# An antibody Fv against a Poribacteria cold shock domain-containing protein

Target, the cold shock domain-containing protein from Poribacteria bacterium: MIEKKISHLLRRTQGQIKWFDENKGYGFIISEEHYHREIFVHKSQIMDDSISLKPCQKVKFDIRQTNKGLSAVNVVPIKEWE

Starting Fv, numbered sequentially along each chain: VH: DVKLVESGGGLVKLGGSLKLSCAASGFTFSDYWMSWVRQTPEKRLELVATINPDSSLKYHPDTMKGRFTISRDNAKNTLYLQMSSLKSEDTALYYCARGDDGYDTIAAYWGQGTTLTVSS VL: DVVMTQTPLSLPVSLGDPASISCRSSQSLDAGPLGDALHWYLQKPGQSPKLLIYKASNRASGVPDKFSGSGSGTDFTLKISRVEAEDQGVYFCSQNYKPRITFGGGTKLEIK

This is the structural model for those sequences.
Amino acid sequence: MIEKKISHLLRRTQGQIKWFDENKGYGFIISEEHYHREIFVHKSQIMDDSISLKPCQKVKFDIRQTNKGLSAVNVVPIKEWE
Amino acid sequence: DVKLVESGGGLVKLGGSLKLSCAASGFTFSDYWMSWVRQTPEKRLELVATINPDSSLKYHPDTMKGRFTISRDNAKNTLYLQMSSLKSEDTALYYCARGDDGYDTIAAYWGQGTTLTVSS
Amino acid sequence: DVVMTQTPLSLPVSLGDPASISCRSSQSLDAGPLGDALHWYLQKPGQSPKLLIYKASNRASGVPDKFSGSGSGTDFTLKISRVEAEDQGVYFCSQNYKPRITFGGGTKLEIK
Repeated sequence: MIEKKISHLLRRTQGQIKWFDENKGYGFIISEEHYHREIFVHKSQIMDDSISLKPCQKVKFDIRQTNKGLSAVNVVPIKEWE
Repeated sequence: DVKLVESGGGLVKLGGSLKLSCAASGFTFSDYWMSWVRQTPEKRLELVATINPDSSLKYHPDTMKGRFTISRDNAKNTLYLQMSSLKSEDTALYYCARGDDGYDTIAAYWGQGTTLTVSS
Repeated sequence: DVVMTQTPLSLPVSLGDPASISCRSSQSLDAGPLGDALHWYLQKPGQSPKLLIYKASNRASGVPDKFSGSGSGTDFTLKISRVEAEDQGVYFCSQNYKPRITFGGGTKLEIK
């Protein structure tokens, strides 16, 4: 029950890059769907190696629970459309 | 029990086309990354393509890009691989594979494979 | 592309002896809190590959504790404490740092 509801909320959610440190290989995403919670992201989960993640870049991602807390996985940039 | 059954392999001429299918059962198909992995006659394992649950993320290695297209039909619990412009090096045993977030791999469970032979 | 290099390519072992297989990646597989994205598979004769070890050192469900994995970053090892006939087959390491999995060339383990 609770795990299913949380799992649904953890898939293909949206947010924006707070900061990313290319030297350390990690940063944080501010999640729009989790009360603006800061979600850790490791460089291994950035799906396009050629894209430098800048603050405020909008992203789609999944959230995985790890022993050290929530981590964003399968992160891709969102482009604005109108 | 996870069950993956590949089909659609066969003998195809150079430059030809073929569509592989993988029928899945024993799990909620729409929840998982699915992949095609091939084993060459030299027994090397190579990723052919991978696709996430809602098809919003797809990956094909550069050597397959433009020639092979992965797709899925979640209503039919079926994974597909459309292949075109086939080359002799595409001769292989093609496996369907299911990912697992706990194991952190796109190839946690494998089918029995279907054989593609490309001939002149 | 992340290149995975396995040694040895062929591993003849006496029944009951230990075995050790090495895997090296062309880049670090350290994914932070996700662990090392290094896995081991066993393909027994006539069968499809099956997951043996995930994230360098964790045994998949149903895998006996005679199999152990170790290493980090770029250098990894699979050990079998006592080889039995049912352990014969080809062992593959793989990286899944991103959903762009690549495999080592395989190590064929045989009872001599």

All structures and binding outcomes here are computed rather than measured.

## The heavy-chain loops and light-chain CDR-L1

Step 1, heavy-chain D31A/S56I, underperforms the starting design in silico. In CDR-H1, Asp31 forms a salt bridge with target Arg11, whereas Ala31 only rests against Leu10. In CDR-H2, position 56 trades a faint contact with target Arg12 for one with Lys60. The lost charge pair is a plausible cause, though neither swap is tested alone.

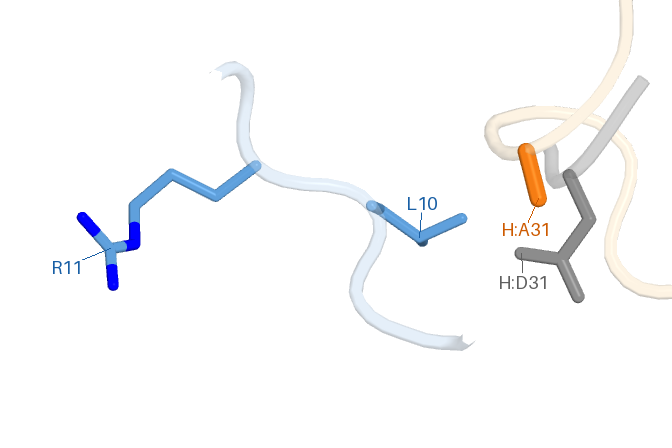
Heavy-chain D31A beside target Leu10 and Arg11, with the old side chain gray, the new one orange and target residues blue. Throughout, dashed lines are the polar contacts of just the one model drawn; the text follows the consensus of the predictions, so the two can differ.

Step 2 combines heavy-chain D104F with light-chain A31L and is predicted to bind far more weakly. In the baseline, Asp104 of CDR-H3 pairs with target Arg64, and Ala31 of CDR-L1 grazes His42 and Ser44. Phenylalanine cannot keep that charge pair, but the variant has no reliable pose from which to read new contacts.

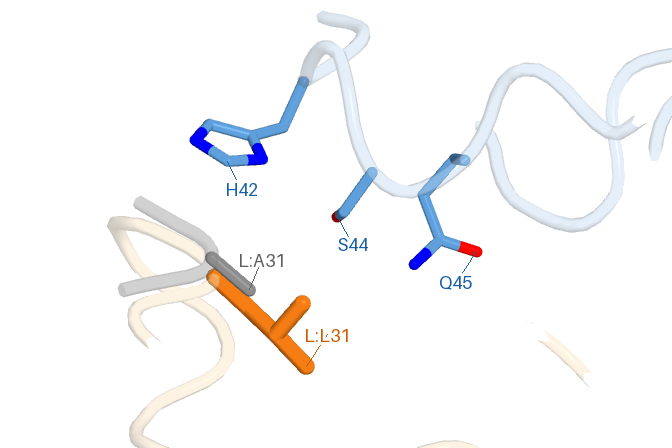
Light-chain A31L with target His42, Ser44 and Gln45.

In step 3, light-chain D30S underperforms in silico. Asp30 only brushes target His42, and the serine variant cannot be placed with confidence. So faint a contact does not explain the loss.

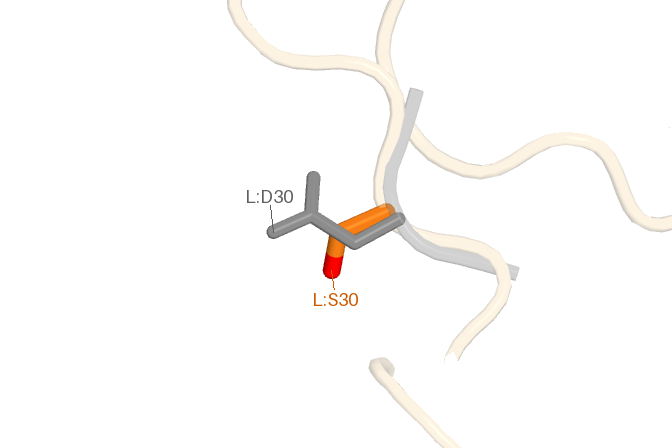
Light-chain D30S, with no target residue close enough to be drawn.

Step 4 is light-chain A31L alone, and predicted binding is much weaker, again without a dependable pose. This swap could therefore account for step 2 by itself. Branched leucine may fit poorly where alanine skims target His42 and Ser44.

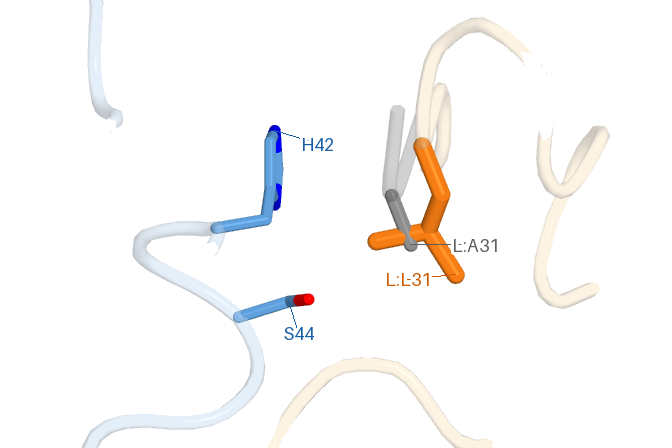
Light-chain A31L laid onto the earlier design's pose, with target His42 and Ser44.

Step 5, heavy-chain L57I with light-chain L34Y, underperforms by a wide margin in silico. In the baseline, Leu57 lies against target Val76, and Leu34 against Gln45 and Val73. The variant's pose is uncertain, but tyrosine is the larger change and may crowd its site.

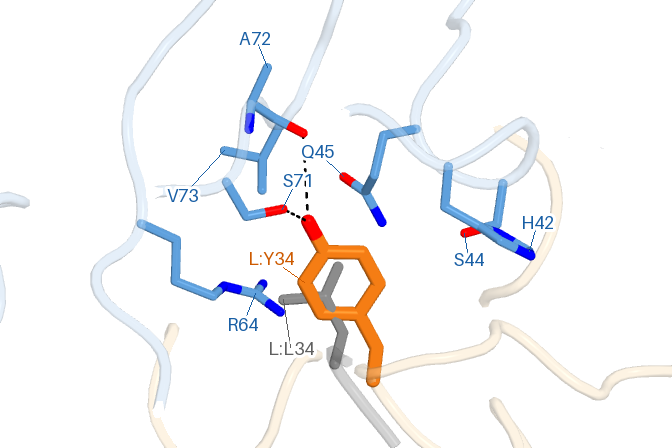
Light-chain L34Y among target residues including Gln45, Arg64 and Val73.

Step 6, heavy-chain L57I/A107L, outperforms the starting design in silico and becomes the baseline. Ile57 keeps the hydrophobic contact with target Val76 and adds Asn74. Position 107 in CDR-H3 has no steady target contact before or after. The pose shifts, bringing heavy-chain Tyr103 against target Arg64 and Val73, with a backbone hydrogen bond to Asn74, while light-chain Arg100 loses its bond to the Met47 backbone. Either swap could drive this, but the tolerance of Ile57 here casts suspicion on L34Y in step 5.

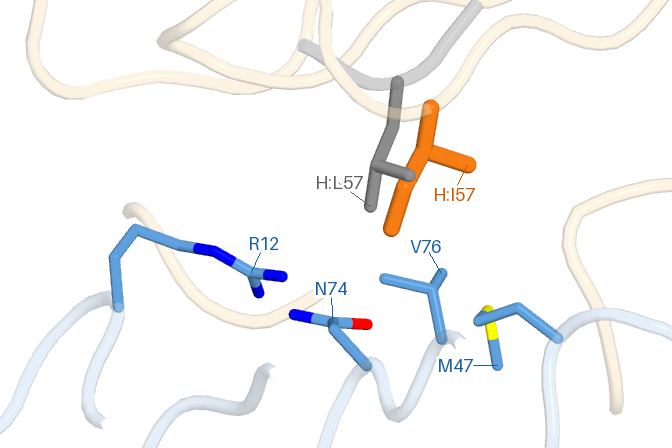
Heavy-chain L57I with target Arg12, Met47, Asn74 and Val76.

## Around target Arg11, Arg12 and Ser44

Step 7, heavy-chain P53D, leaves predicted binding about the same and is not kept. Pro53 of CDR-H2 grazes target Arg11, while Asp53 forms salt bridges with Arg11 and Arg12. The cost of desolvating the charges, or of losing proline's rigidity, may cancel the benefit.

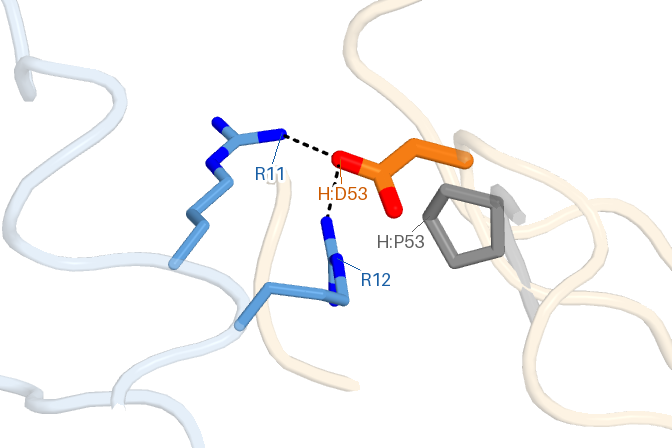
Heavy-chain P53D with target Arg11 and Arg12.

With heavy-chain S56Q, step 8 performs about level with the baseline in silico, so serine stays. Ser56 skims target Arg12, and the longer glutamine also reaches Lys60 and Val76, just as lightly. Nearby heavy-chain Asp54 gains a salt bridge with Arg12, which again brings no clear advantage.

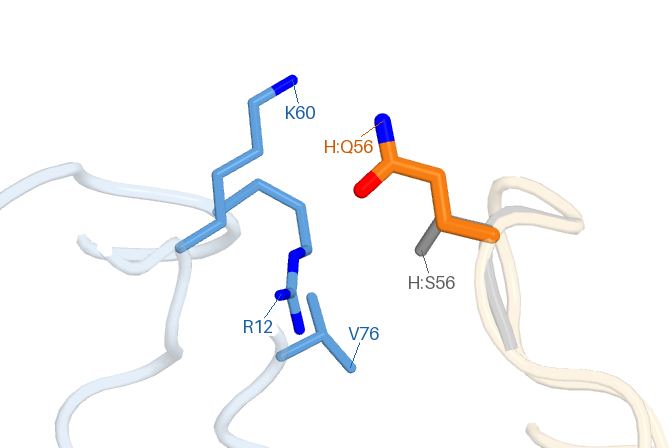
Heavy-chain S56Q with target Arg12, Lys60 and Val76.

Step 9, heavy-chain D54E with light-chain A31M, is predicted to bind more tightly, and both swaps are carried forward. Asp54 only brushes target Arg12, but the longer Glu54 lies against it and forms a salt bridge with Arg11. Met31 turns alanine's faint touch on target Ser44 into real packing. Being unbranched and flexible, methionine may fit where leucine does not, though the credit cannot be divided between the swaps.

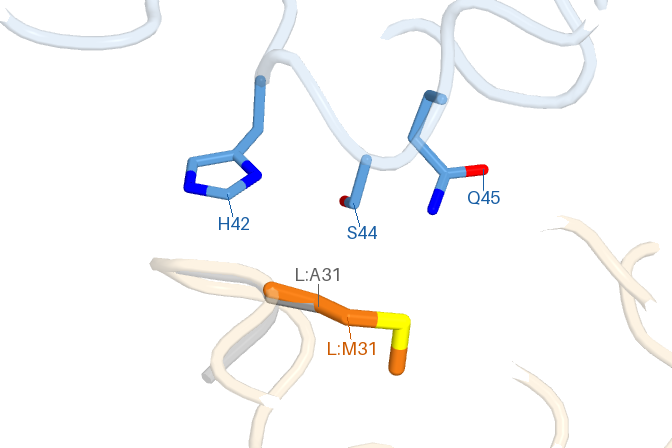
Light-chain A31M with target His42, Ser44 and Gln45.

## The light-chain contact surface and its heavy-chain neighbors

Step 10, light-chain L34T/R100S, underperforms heavily in silico. Leu34 now packs against target Gln45, Arg64 and Val73, whereas the smaller, more polar threonine only grazes Gln45 and Thr66. In CDR-L3, Ser100 gives up arginine's light contact with target Asp49. Heavy-chain Tyr103 also loses its hold on target Ile63, and light-chain Lys98 its bond to the Ile46 backbone. Lost hydrophobic packing probably contributes, although the swaps are not separated.

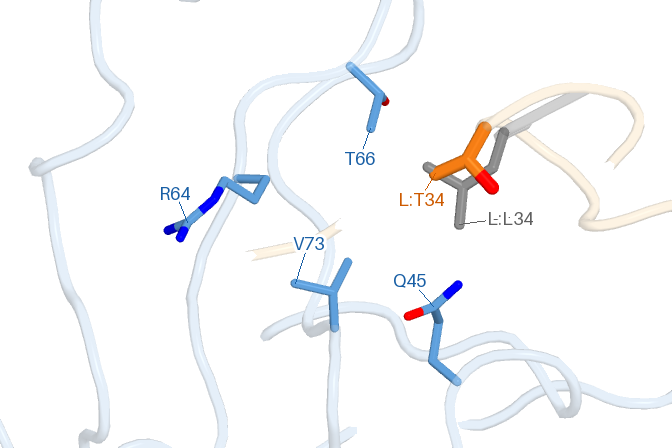
Light-chain L34T with target Gln45, Arg64, Thr66 and Val73.

For step 11, heavy-chain D31W with light-chain P33Y, the prediction is far weaker binding. Trp31 still lies against target His8 but loses aspartate's hydrogen bond to it, and a backbone hydrogen bond replaces the Arg11 salt bridge. Tyr33 keeps proline's contacts with target Phe40 and Lys68 and spreads onto Thr66, Gly69 and Ser71. The extra surface may not repay the lost charge pair or the loop rigidity that proline provides.

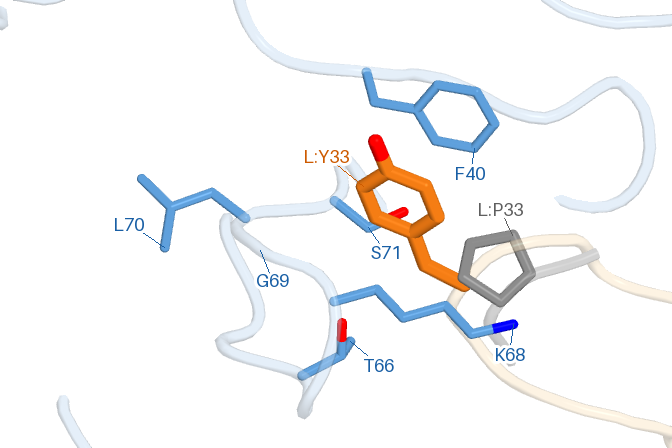
Light-chain P33Y with target residues including Phe40, Thr66, Lys68 and Ser71.

Light-chain Y97F, step 12, is predicted to bind more weakly. Tyr97 in CDR-L3 rests on target Ser44, and phenylalanine adds His42 and Lys43. Across the interface, however, heavy-chain Tyr103 loses its packing and backbone bond at target Ile63. Removing the hydroxyl may change how the whole Fv sits.

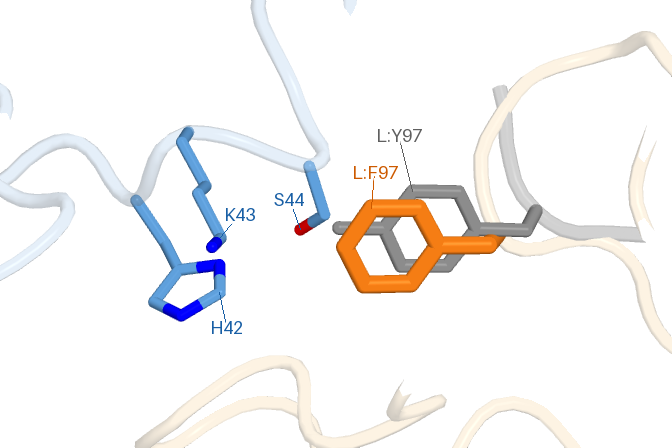
Light-chain Y97F with target His42, Lys43 and Ser44.

In step 13, light-chain P99K outperforms the baseline in silico and replaces it. Like proline, Lys99 packs against target Met47, but it also hydrogen-bonds to Asn74. Lysine seems suited to both roles, with an aliphatic stem and a polar tip. Neighboring Arg100 regains its bond to the target's Met47 backbone, and the improvement comes despite heavy-chain Asp104 losing its salt bridge with Arg64.

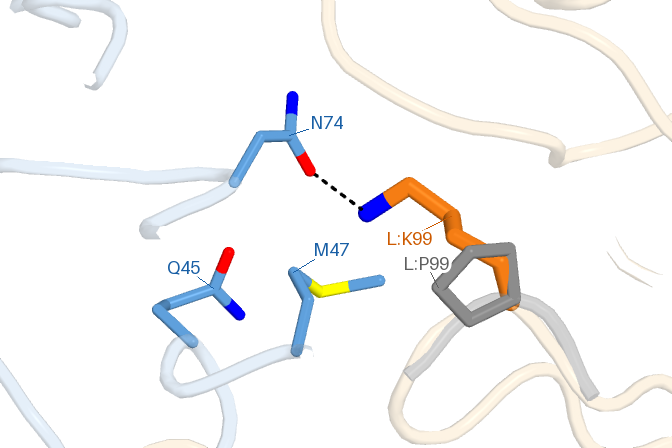
Light-chain P99K with target Gln45, Met47 and Asn74.

## CDR-H3 and the CDR1 loops

Step 14, heavy-chain D101Y/Y103V, underperforms in silico. Tyr101 gives up aspartate's salt bridge with target Arg64 and lies against Lys4 instead. Tyr103 covers target Asp62, Ile63, Arg64 and Val73, bonding to the Ile63 backbone and, through its own backbone, to Asn74. Valine keeps Asp62 and Val73 and adds Leu9, but loses those hydrogen bonds. Heavy-chain Glu54 also ends up near the like-charged target Asp62. Either swap could be responsible.

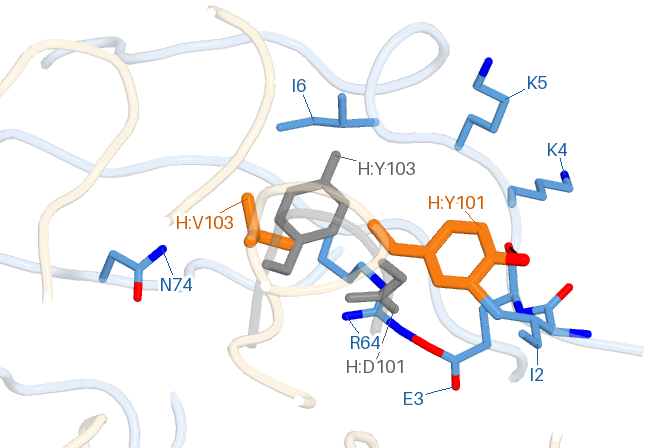
Heavy-chain D101Y/Y103V with target residues including Lys4, Arg64 and Asn74.

Step 15 tests heavy-chain W33L, which is predicted to bind much more weakly. Trp33 in CDR-H1 packs against target Asn74, while leucine makes no steady contact. Heavy-chain Glu54 loses its salt bridge with target Arg11, Ile57 leaves Val76, and light-chain Arg100 releases the Met47 backbone. The broad indole ring appears to support the surrounding interface as well as its own contact.

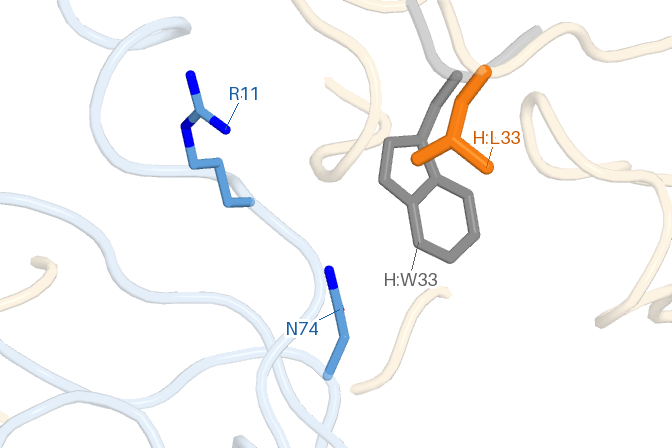
Heavy-chain W33L with target Arg11 and Asn74.

Step 16, heavy-chain Y32R with light-chain M31H, strongly underperforms in silico. Neither Tyr32 nor Arg32 touches the target steadily, and His31 rests on target Ser44 as methionine does. The contacts do not explain the drop. Added positive charge near a basic surface, or a stiffer side chain at light-chain 31, might be involved.

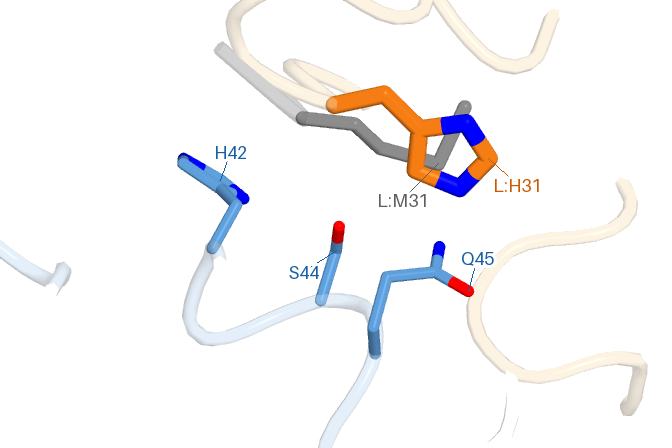
Light-chain M31H with target His42, Ser44 and Gln45.

## What this target wants

The best design is the baseline from step 13, carrying heavy-chain D54E/L57I/A107L and light-chain A31M/P99K. It far outperforms the starting Fv in silico, and its interface is predicted with confidence.

Final Fv: VH: DVKLVESGGGLVKLGGSLKLSCAASGFTFSDYWMSWVRQTPEKRLELVATINPESSIKYHPDTMKGRFTISRDNAKNTLYLQMSSLKSEDTALYYCARGDDGYDTILAYWGQGTTLTVSS VL: DVVMTQTPLSLPVSLGDPASISCRSSQSLDMGPLGDALHWYLQKPGQSPKLLIYKASNRASGVPDKFSGSGSGTDFTLKISRVEAEDQGVYFCSQNYKKRITFGGGTKLEIK

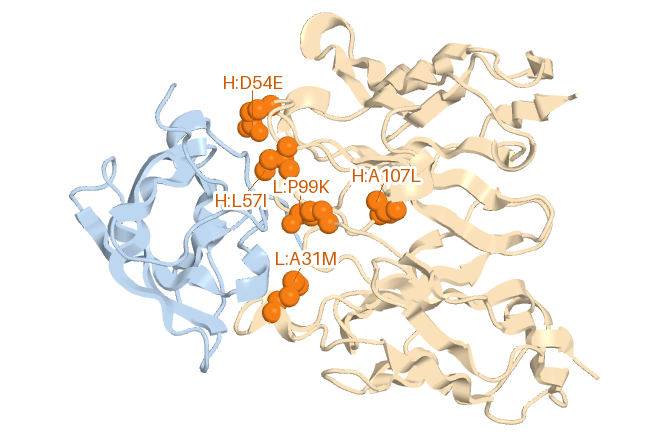
The final complex, with the target pale blue, the Fv pale orange and side chains that differ from the start as orange spheres.

On the heavy chain, the predictions favor acidic residues facing the target's arginines: Glu54 at Arg11 and Asp101 at Arg64. They also favor large aromatics, with Trp33 against Asn74 and Tyr103 across Asp62 to Arg64 and Val73, plus aliphatic Ile57 at Val76.

On the light chain, they favor flexible Met31 and hydroxyl-bearing Tyr97 at target Ser44, compact Pro33 at Phe40, and medium-sized, hydrophobic Leu34 at Val73. Long basic side chains suit CDR-L3, where Lys98 bonds to the target's Ile46 backbone, Lys99 spans Met47 and Asn74, and Arg100 pairs with Asp49. Of all these preferences, Trp33, Tyr97 and Lys99 have the direct support of single swaps.

The predictions argue against leucine at light-chain 31 or heavy-chain 33, and against serine at light-chain 30. Replacing heavy-chain Asp31 or light-chain Leu34 also looks risky, though that evidence comes from paired swaps. Extra salt bridges or wider contact alone do not ensure tighter predicted binding, especially when heavy-chain Tyr103 is displaced in the process.